# An antibody Fv against a DUF2283 protein, substitution by substitution

The starting design was an antibody Fv set against the strands and connecting loops of a DUF2283 domain-containing protein from Aerosakkonema. However believable they seem, the structures and binding effects described here were computed, not measured.

Target sequence: MNIHYDPEVDALYIELLPLAPGTAENRELTEDIIADYSADGKLAGLEILDASQVLGEQLQEIIVEDASVGVIHRLALL

Starting design: VH: EVQLVESGGGLVQPGGSLRLSCAASGFTFSDYAMHWVRQAPGKGLEWVASIYPESGATYYADSVKGRFTISADTSKNTAYLQMNSLRAEDTAVYYCARALSAVIKTGMGYWGQGTLVTVSS VL: DIQMTQSPSSLSASVGDRVTITCRASQSIIPYLAWYQQKPGKAPKLLIYSARSLQSGVPSRFSGSRSGTDFTLTISSLQPEDFATYYCQQQQSTRVTFGQGTKVEIK

Predicted complex (target, then binder):
Amino acid sequence: MNIHYDPEVDALYIELLPLAPGTAENRELTEDIIADYSADGKLAGLEILDASQVLGEQLQEIIVEDASVGVIHRLALL
Amino acid sequence: EVQLVESGGGLVQPGGSLRLSCAASGFTFSDYAMHWVRQAPGKGLEWVASIYPESGATYYADSVKGRFTISADTSKNTAYLQMNSLRAEDTAVYYCARALSAVIKTGMGYWGQGTLVTVSS
Amino acid sequence: DIQMTQSPSSLSASVGDRVTITCRASQSIIPYLAWYQQKPGKAPKLLIYSARSLQSGVPSRFSGSRSGTDFTLTISSLQPEDFATYYCQQQQSTRVTFGQGTKVEIK
């Protein structure tokens, strides 16, 4: 799972599955959040526009909890 | 700073061929879609072709499909447009442009100066 | 292909006027619309991306809005340097379409 932040356009992309560029079926979930679906109907990614306003301080880091071993990982984005 | 410089335009007869180059600098070339957009004299903008250098995916306008080939050489940071079977209606200024974002679909954020292609007997 | 119908084809306005240019998409393109300014002899310049987002370095008098498949570029107070032709552009999928352009002339 890849997470990309583009500071030039203030957008966050969460890649769940790889897609060929431009082939996503895009569905607007909210004004600022777009779901990208593959041709076979699987959710492949999420686009978050205006990410600093939409996410606020949540954009600063990603918290990953691995309950199987009780470990918490913190990944800085900003 | 992002720079795009087109070259290879000129005068060519109908049925002829020409290869345009777009030399890029100031960014990681393979990360961004590259586009060719043309503008006939006194007319509007017309998209011609796109390439995504990382995947190698290419897309074409119907008016040029089968006649034009877009390609990229990531070792030279250069995109190309091979134009075959040229017609008078292909006469235009040809711009290369880079996508604004590598991450989401946006506009074409950076443009070259254009190179003129004239197809005339 | 998705058609982009841009209106008006031309307009004349005075410095200080509010100017509105519209594009209608033939089908949903959600926010994948951009606006460009082009001056004679120059390459197009990106003004607005994702329907409403202002490109860096573009004056705040430019704004974009969306209502369904109708998209609007607004210049809140026209300046002499805003004489140009304006284009909308969609990229909902792999193929790109431009509107036919709107020429803005300063009185």
């Amino acid at each position: 799972m890849n997470i990309h932040y583009d500071p030039e356009v203030d957008a966050l992309y969460i890649e769940l599955l790889p897609l060929a560029p431009g082939t996503a079926e895009n569905r607007e979930l909210t004004e600022d959040i777009i779901a990208d679906y593959s041709a076979d109907g699987k959710l492949a990614g999420l686009e978050i526009l205006d990410a600093s306003q939409v996410l606020g301080e949540q954009l600063q880091e990603i918290i990953v909890e691995d309950a199987s071993v009780g470990v918490i990982h913190r990944l800085a984005l900003l | 700073e992002v720079q795009l410089v087109e070259s290879g335009g000129g005068l060519v007869q109908p049925g002829g061929s020409l290869r345009l180059s777009c030399a890029a600098s100031g960014f990681t070339f393979s990360d961004y879609a590259m586009h060719w957009v043309r503008q006939a004299p006194g007319k509007g903008l017309e998209w011609v072709a796109s390439i995504y250098p990382e995947s190698g995916a290419t897309y074409y306008a119907d008016s040029v499909k089968g006649r034009f080939t877009i390609s990229a050489d990531t070792s030279k940071n250069t995109a190309y447009l091979q134009m075959n079977s040229l017609r008078a209606e292909d006469t235009a200024v040809y711009y290369c442009a880079r996508a604004l974002s590598a991450v989401i679909k946006t506009g074409m954020g950076y443009w070259g100066q254009g190179t003129l292609v004239t197809v005339s007997s | 292909d998705i058609q982009m119908t841009q209106s008006p084809s031309s307009l004349s306005a005075s410095v200080g006027d509010r100017v509105t240019i519209t594009c209608r998409a033939s089908q949903s393109i959600i926010p994948y619309l951009a606006w460009y300014q082009q001056k004679p002899g120059k390459a197009p310049k990106l003004l607005i991306y994702s329907a409403r987002s202002l490109q860096s370095g573009v004056p705040s008098r430019f704004s974009g809005s969306r209502s369904g498949t109708d998209f609007t570029l607004t210049i809140s107070s026209l300046q002499p340097e805003d004489f140009a032709t304006y284009y909308c552009q969609q990229q909902q999928s792999t193929r790109v379409t431009f509107g036919q352009g709107t020429k803005v002339e300063i009185k």

Binder residues carry the prefix VH or VL and are numbered sequentially along each chain, not by an antibody scheme. Residues without a prefix belong to the target.

CDR-H3 occupied the middle of the site. VH S101 hydrogen-bonded to target D6, while VH L100, VH V103 and VH I104 covered a patch that included V9, A11 and Y13. CDR-L1 lay over N26 and I34, and VL R52 and VL R66 formed salt bridges with the acidic group of E28, E31 and D32. CDR-H2 and CDR-L3 met the loop around P21 and G22.

## CDR-H3 and the neighbouring light chain

VL Y32F left the modelled likelihood of binding about unchanged. Removing the hydroxyl cost the hydrogen bonds to target N26 and E47, but the ring still rested on N26 and I34. Elsewhere, CDR-H2 gained contacts with P21 and G22, so the lost bonds may have been dispensable or offset. The starting design remained the parent, the best design so far and the basis for the next variant.

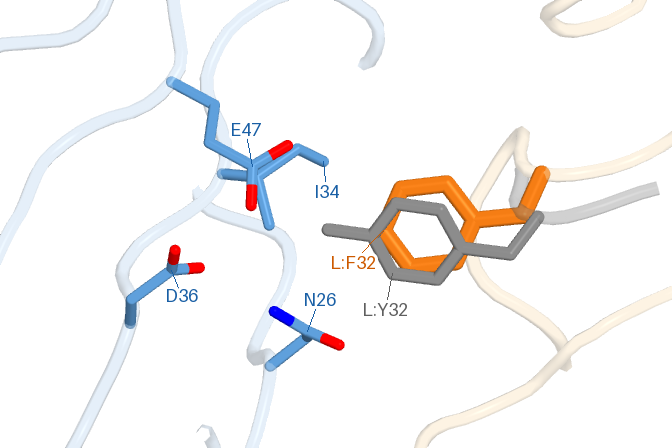
VL Y32F is shown with the old side chain in gray, the new one in orange, and target N26, I34, D36 and E47 in blue. In every panel, a dashed line is a polar contact in that particular model; only those that persist from model to model count as bonds in the text.

A variant combining VH Y52N, VH Y110R and VL Y32W was less likely to bind, by the model. In the parent, these tyrosines had respectively leaned on P21, bonded to E8, and bonded to N26 and E47. The variant could not be placed reliably, so its contacts offered no explanation.

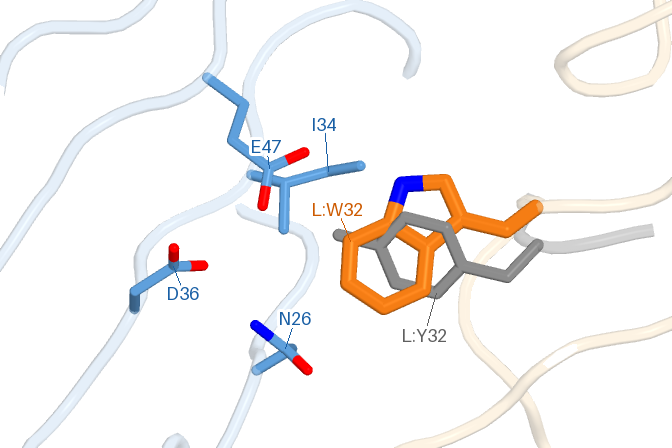
VL Y32W is shown beside target N26, I34, D36 and E47.

Together, VH I104W, VL R52K and VL Q92T also lowered the predicted chance of binding. The isoleucine had fitted against V9, A11 and E47, the arginine had paired with E31 and D32, and the glutamine had only grazed N26. Tryptophan may have been too bulky, or lysine less able to span two carboxylates, but there was no dependable structure to check either idea.

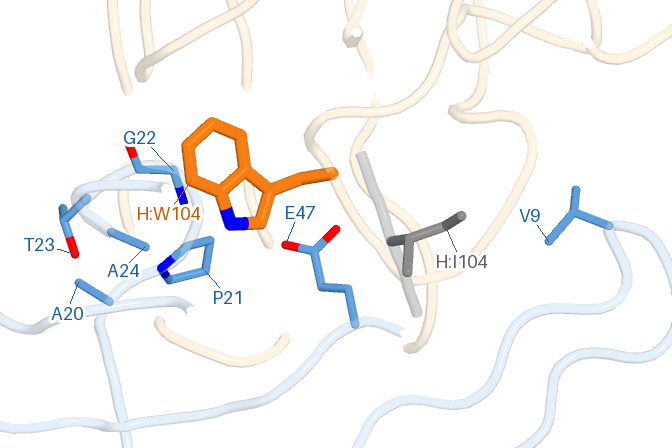
VH I104W is laid onto the parent's pose, with target V9, E47 and residues A20 to A24 drawn.

With VH L100I, the model found binding about as likely as before, and the parent was kept. Isoleucine stayed on V9 but no longer reached E8. Nearby, VL Y49 gained a hydrogen bond to the V9 backbone and VH I104 lost its contact with E47. Either aliphatic isomer seemed adequate for covering the target's valine.

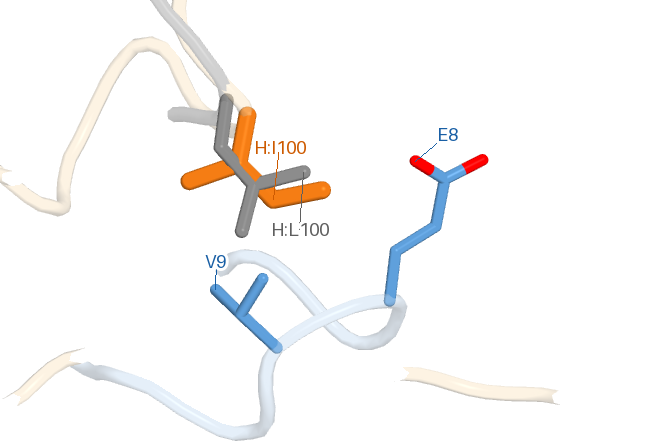
VH L100I is shown with target E8 and V9.

VH A102K, VH K105H and VL I30K jointly made the design less likely to bind in the prediction. The alanine had sat at the edge of D6, the lysine had bonded to N26, and the isoleucine had lain against N26 and E28. Although new lysines near acidic residues look attractive, this combination yielded no trustworthy pose, and the cause stayed unresolved.

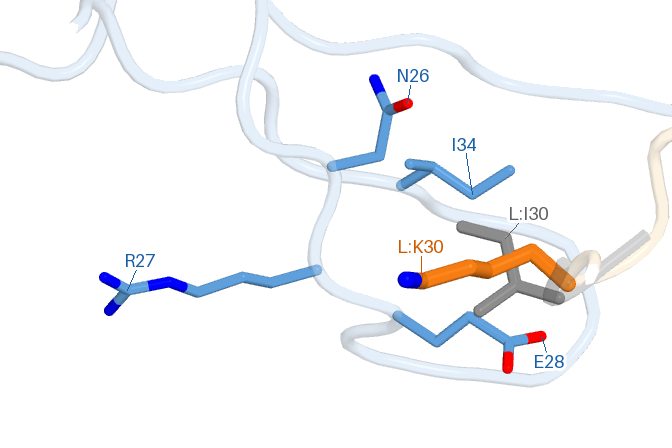
VL I30K is shown near target N26, R27, E28 and I34.

The model judged a variant with VH R98K, VH S101L and VL Y32F far less likely to bind, and its placement was uncertain. The phenylalanine had been tolerated alone, which pointed toward the heavy chain. VH R98 had merely brushed E8, whereas VH S101 had made a hydrogen bond to D6 that a leucine side chain cannot make.

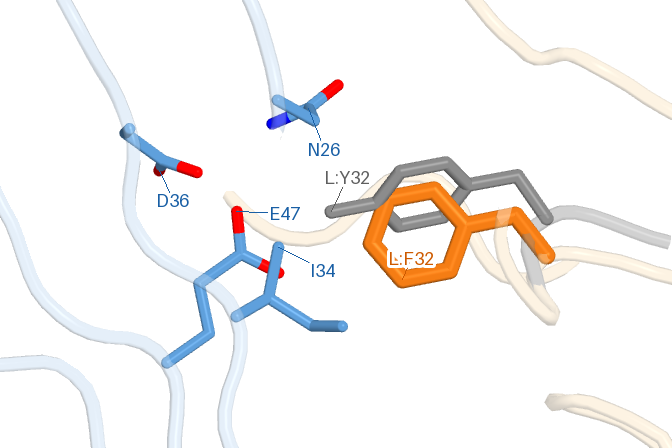
VL Y32F is shown among target N26, I34, D36 and E47.

Pairing VH S101Y with VL S93L sharply reduced the predicted likelihood of binding. The serines had bonded to D6 and the G22 backbone, respectively, and no reliable pose emerged without them. Two large setbacks now shared a bulky replacement for VH S101, suggesting that a small polar residue suited the space beside D6, although neither variant isolated it.

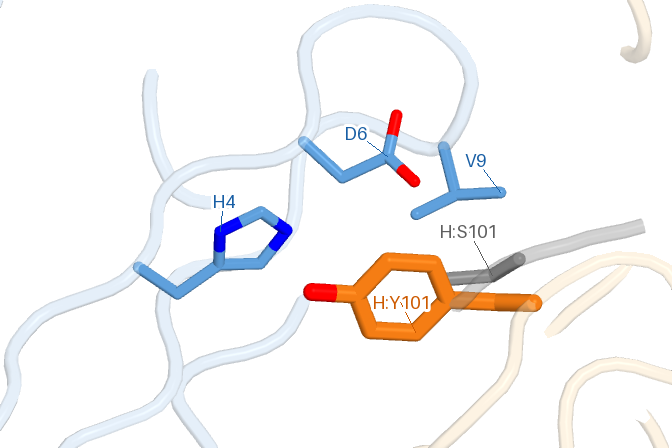
VH S101Y is shown with target H4, D6 and V9.

VH A102V, VH I104L and VL I30N together made little difference to the computed chance of binding. The valine remained marginal to D6, and the leucine kept V9 and A11 but lost E47. The asparagine exchanged packing on N26 for a bond to its backbone. A few packing contacts appeared elsewhere as VH Y110 lost its bond to E8, and none of the substitutions was retained.

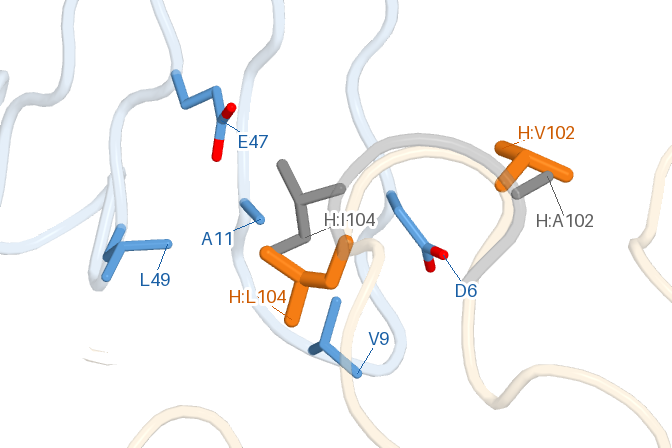
VH I104L and VH A102V are shown with target D6, V9, A11, E47 and L49.

## The surface around target N26 and I34

VL P31V made binding more likely, by the model, and this variant became the parent. Proline had rested on I34, whereas valine only skimmed target E28, E31, I34 and L49, so its own contacts did not explain the gain. However, VL Y49 and VL R52 gained hydrogen bonds to the backbones of V9 and E31, respectively. Replacing the rigid proline may have let the light chain settle differently.

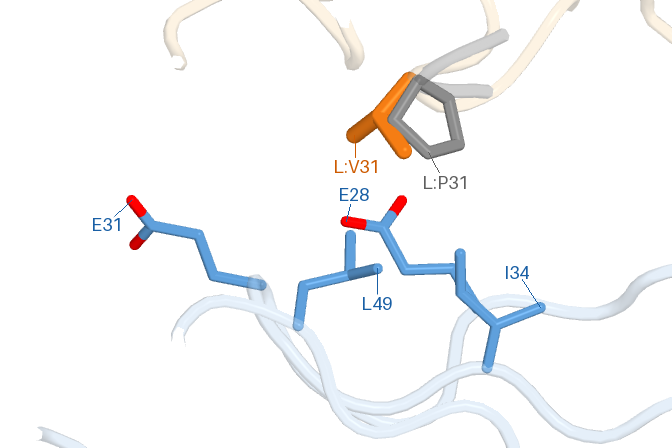
VL P31V is shown with target E28, E31, I34 and L49.

Adding VH Y110N, VL Y32L and VL Q92H raised the predicted likelihood of binding again, and all three were carried forward. The asparagine gave up contact with E8. The leucine still lay on N26 but lacked the tyrosine's hydrogen bonds and its contact with I34. The histidine bonded to the backbone of N26, a residue glutamine had scarcely reached, and CDR-H2 gained packing along A20, P21 and G22. The set thus improved despite losing polar contacts, though no single member could be credited.

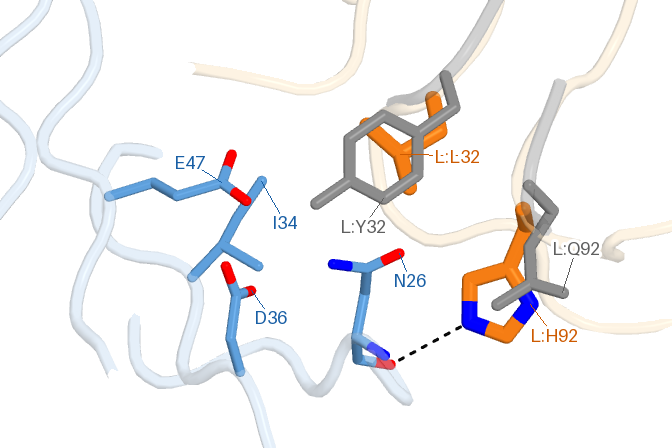
VL Y32L and VL Q92H are shown with target N26, I34, D36 and E47.

On this new parent, VL V31A with VL L32P was far less likely to bind according to the model. The alanine made only glancing contact with N26, while the proline lay against N26 and I34. The Fv shifted on the target, and despite some new contacts, VH E54 and VH S55 lost their hold on the P21 loop. Proline restricts the backbone and may have reshaped CDR-L1, though the smaller alanine could also have contributed.

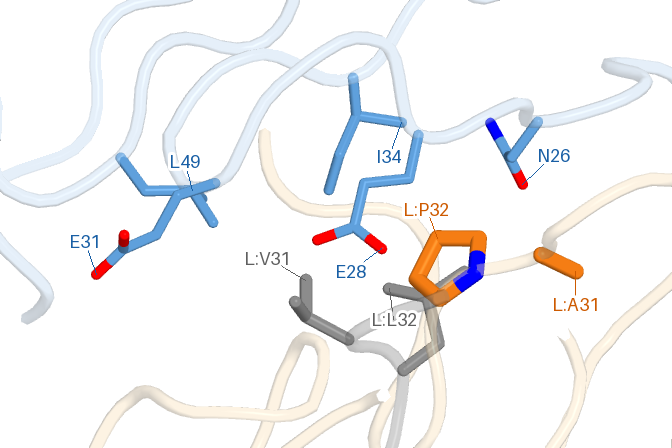
VL L32P and VL V31A are shown with target N26, E28, E31, I34 and L49.

VH K105N left the predicted prospects of binding much the same and was not kept. Asparagine preserved the hydrogen bond to N26, and a backbone hydrogen bond to E47 appeared. A polar partner for N26 seemed sufficient here, with or without positive charge.

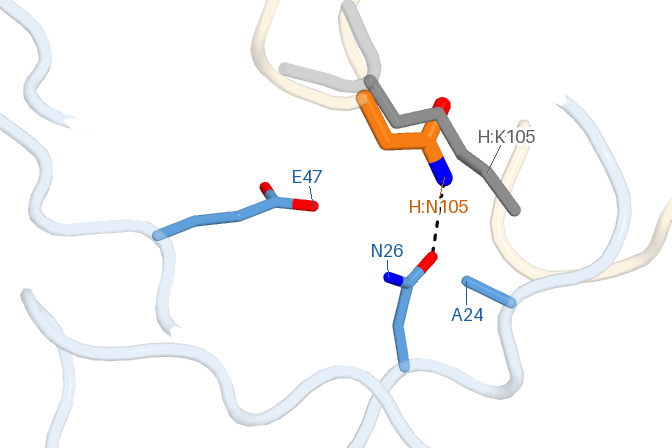
VH K105N is shown with target A24, N26 and E47.

## The P21 loop, the acidic loop and the V9 patch

Binding became far less likely in the model when VH S55D was combined with VL R52K, and no credible pose remained. The serine had nestled against A20 and P21 and bonded to the P21 backbone, while the arginine had bridged target E31 and D32. Charged aspartate cannot donate a hydrogen bond as serine does, and lysine lacks arginine's broad guanidinium group. Either could have mattered, since VL R52K had now appeared in two setbacks but never alone.

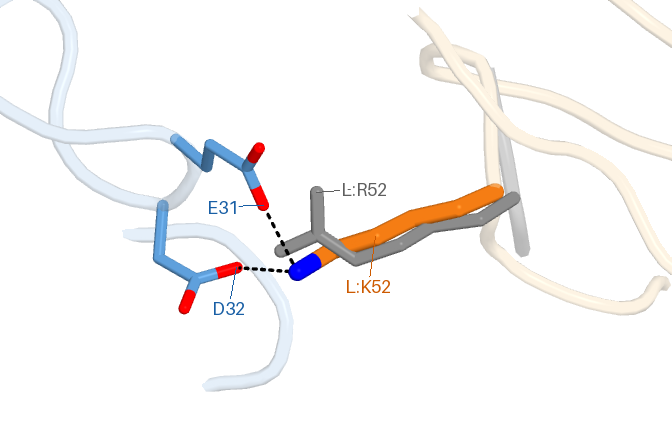
VL R52K is shown with target E31 and D32.

On its own, VH I104L was less likely than the parent to bind, by the model. Leucine kept A11 and E47 but lost V9, and VH V103 slipped off D6, although VH T106 picked up V9. The same substitution had kept V9 in the earlier neutral combination, so its effect apparently depended on its surroundings. Here, isoleucine's branching seemed to fit better.

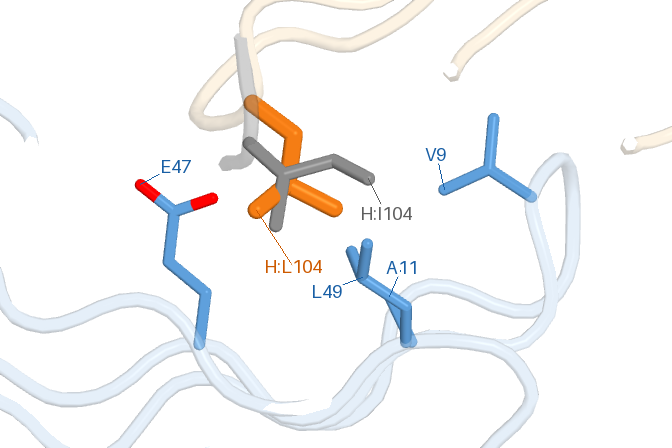
VH I104L is shown with target V9, A11, E47 and L49.

VH A57Y together with VH V103I improved the modelled chance of binding, and both entered the parent. Alanine had hardly reached P21 and T23, whereas tyrosine lay against A20 and T23. Isoleucine kept H4 and D6 and restored a contact with Y13 that valine had made in the starting design. Both larger side chains plausibly filled spare room, but their contributions were not separated.

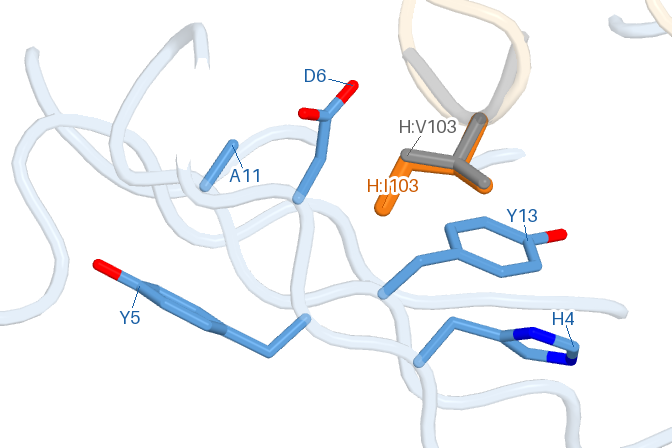
VH V103I is shown with target H4, Y5, D6, A11 and Y13.

The VL T94Y variant was about as likely to bind as its parent in the prediction, so it was set aside. Threonine had only grazed G22, while tyrosine spread over G22, T23 and A24 and bonded to the backbones of the latter two. VH Y57 meanwhile lost A20, which may have offset the gain. A richer set of contacts did not guarantee a better design.

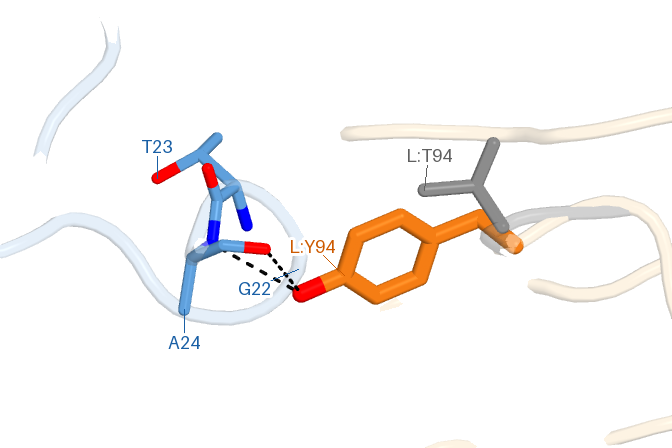
VL T94Y is shown with target G22, T23 and A24.

Combining VH Y59H and VH L100Y made binding much less likely, by the model. Histidine retained the bond to the G22 backbone, and the new tyrosine kept V9 while adding E8, so the contacts did not account for the drop.

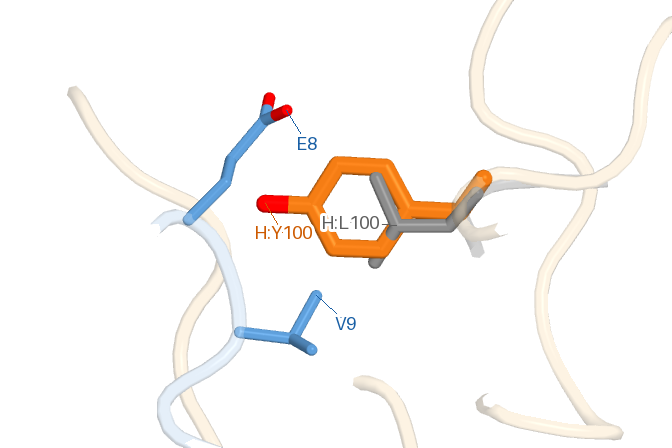
VH L100Y is shown with target E8 and V9.

## The whole interface

The best design carried VH A57Y, VH V103I and VH Y110N, along with VL P31V, VL Y32L and VL Q92H. The model rated it far more likely to bind than the starting design, with moderate confidence in the interface.

Final design: VH: EVQLVESGGGLVQPGGSLRLSCAASGFTFSDYAMHWVRQAPGKGLEWVASIYPESGYTYYADSVKGRFTISADTSKNTAYLQMNSLRAEDTAVYYCARALSAIIKTGMGNWGQGTLVTVSS VL: DIQMTQSPSSLSASVGDRVTITCRASQSIIVLLAWYQQKPGKAPKLLIYSARSLQSGVPSRFSGSRSGTDFTLTISSLQPEDFATYYCQQQHSTRVTFGQGTKVEIK

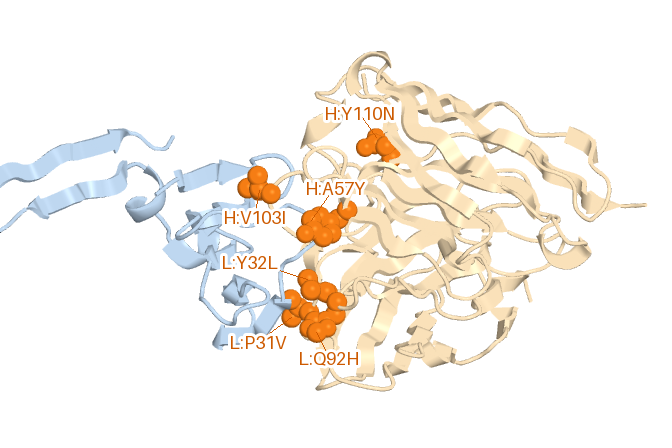
The final complex is shown with the target in pale blue, the binder in pale orange, and side chains that differ from the start as orange spheres.

At the centre, the predictions favored aliphatic side chains, with VH L100 and VH I104 on target V9 and VH I103 reaching Y13. Between them, the small VH S101 bonded to D6. The best design met target N26 with polar partners at VH 105 and VL 92, and the acidic E28, E31 and D32 with VL R52 and the untested VL R66. It held the P21 loop through aromatic packing from VH Y52 and VH Y57 and backbone-directed hydrogen bonds from VH S55 and VH Y59. In CDR-L1, valine was preferred to proline at VL 31, the only gain traced to one substitution, and VL 32 needed neither a hydroxyl nor a ring.

The predictions disfavored leucine alone at VH 104, and combinations containing bulk at VH 101, large aromatics at VH 100 or VH 104, aspartate at VH 55, lysine at VL 52, or proline or tryptophan at VL 32. Because those substitutions came with others, each remained a suspect whose individual cost was unknown.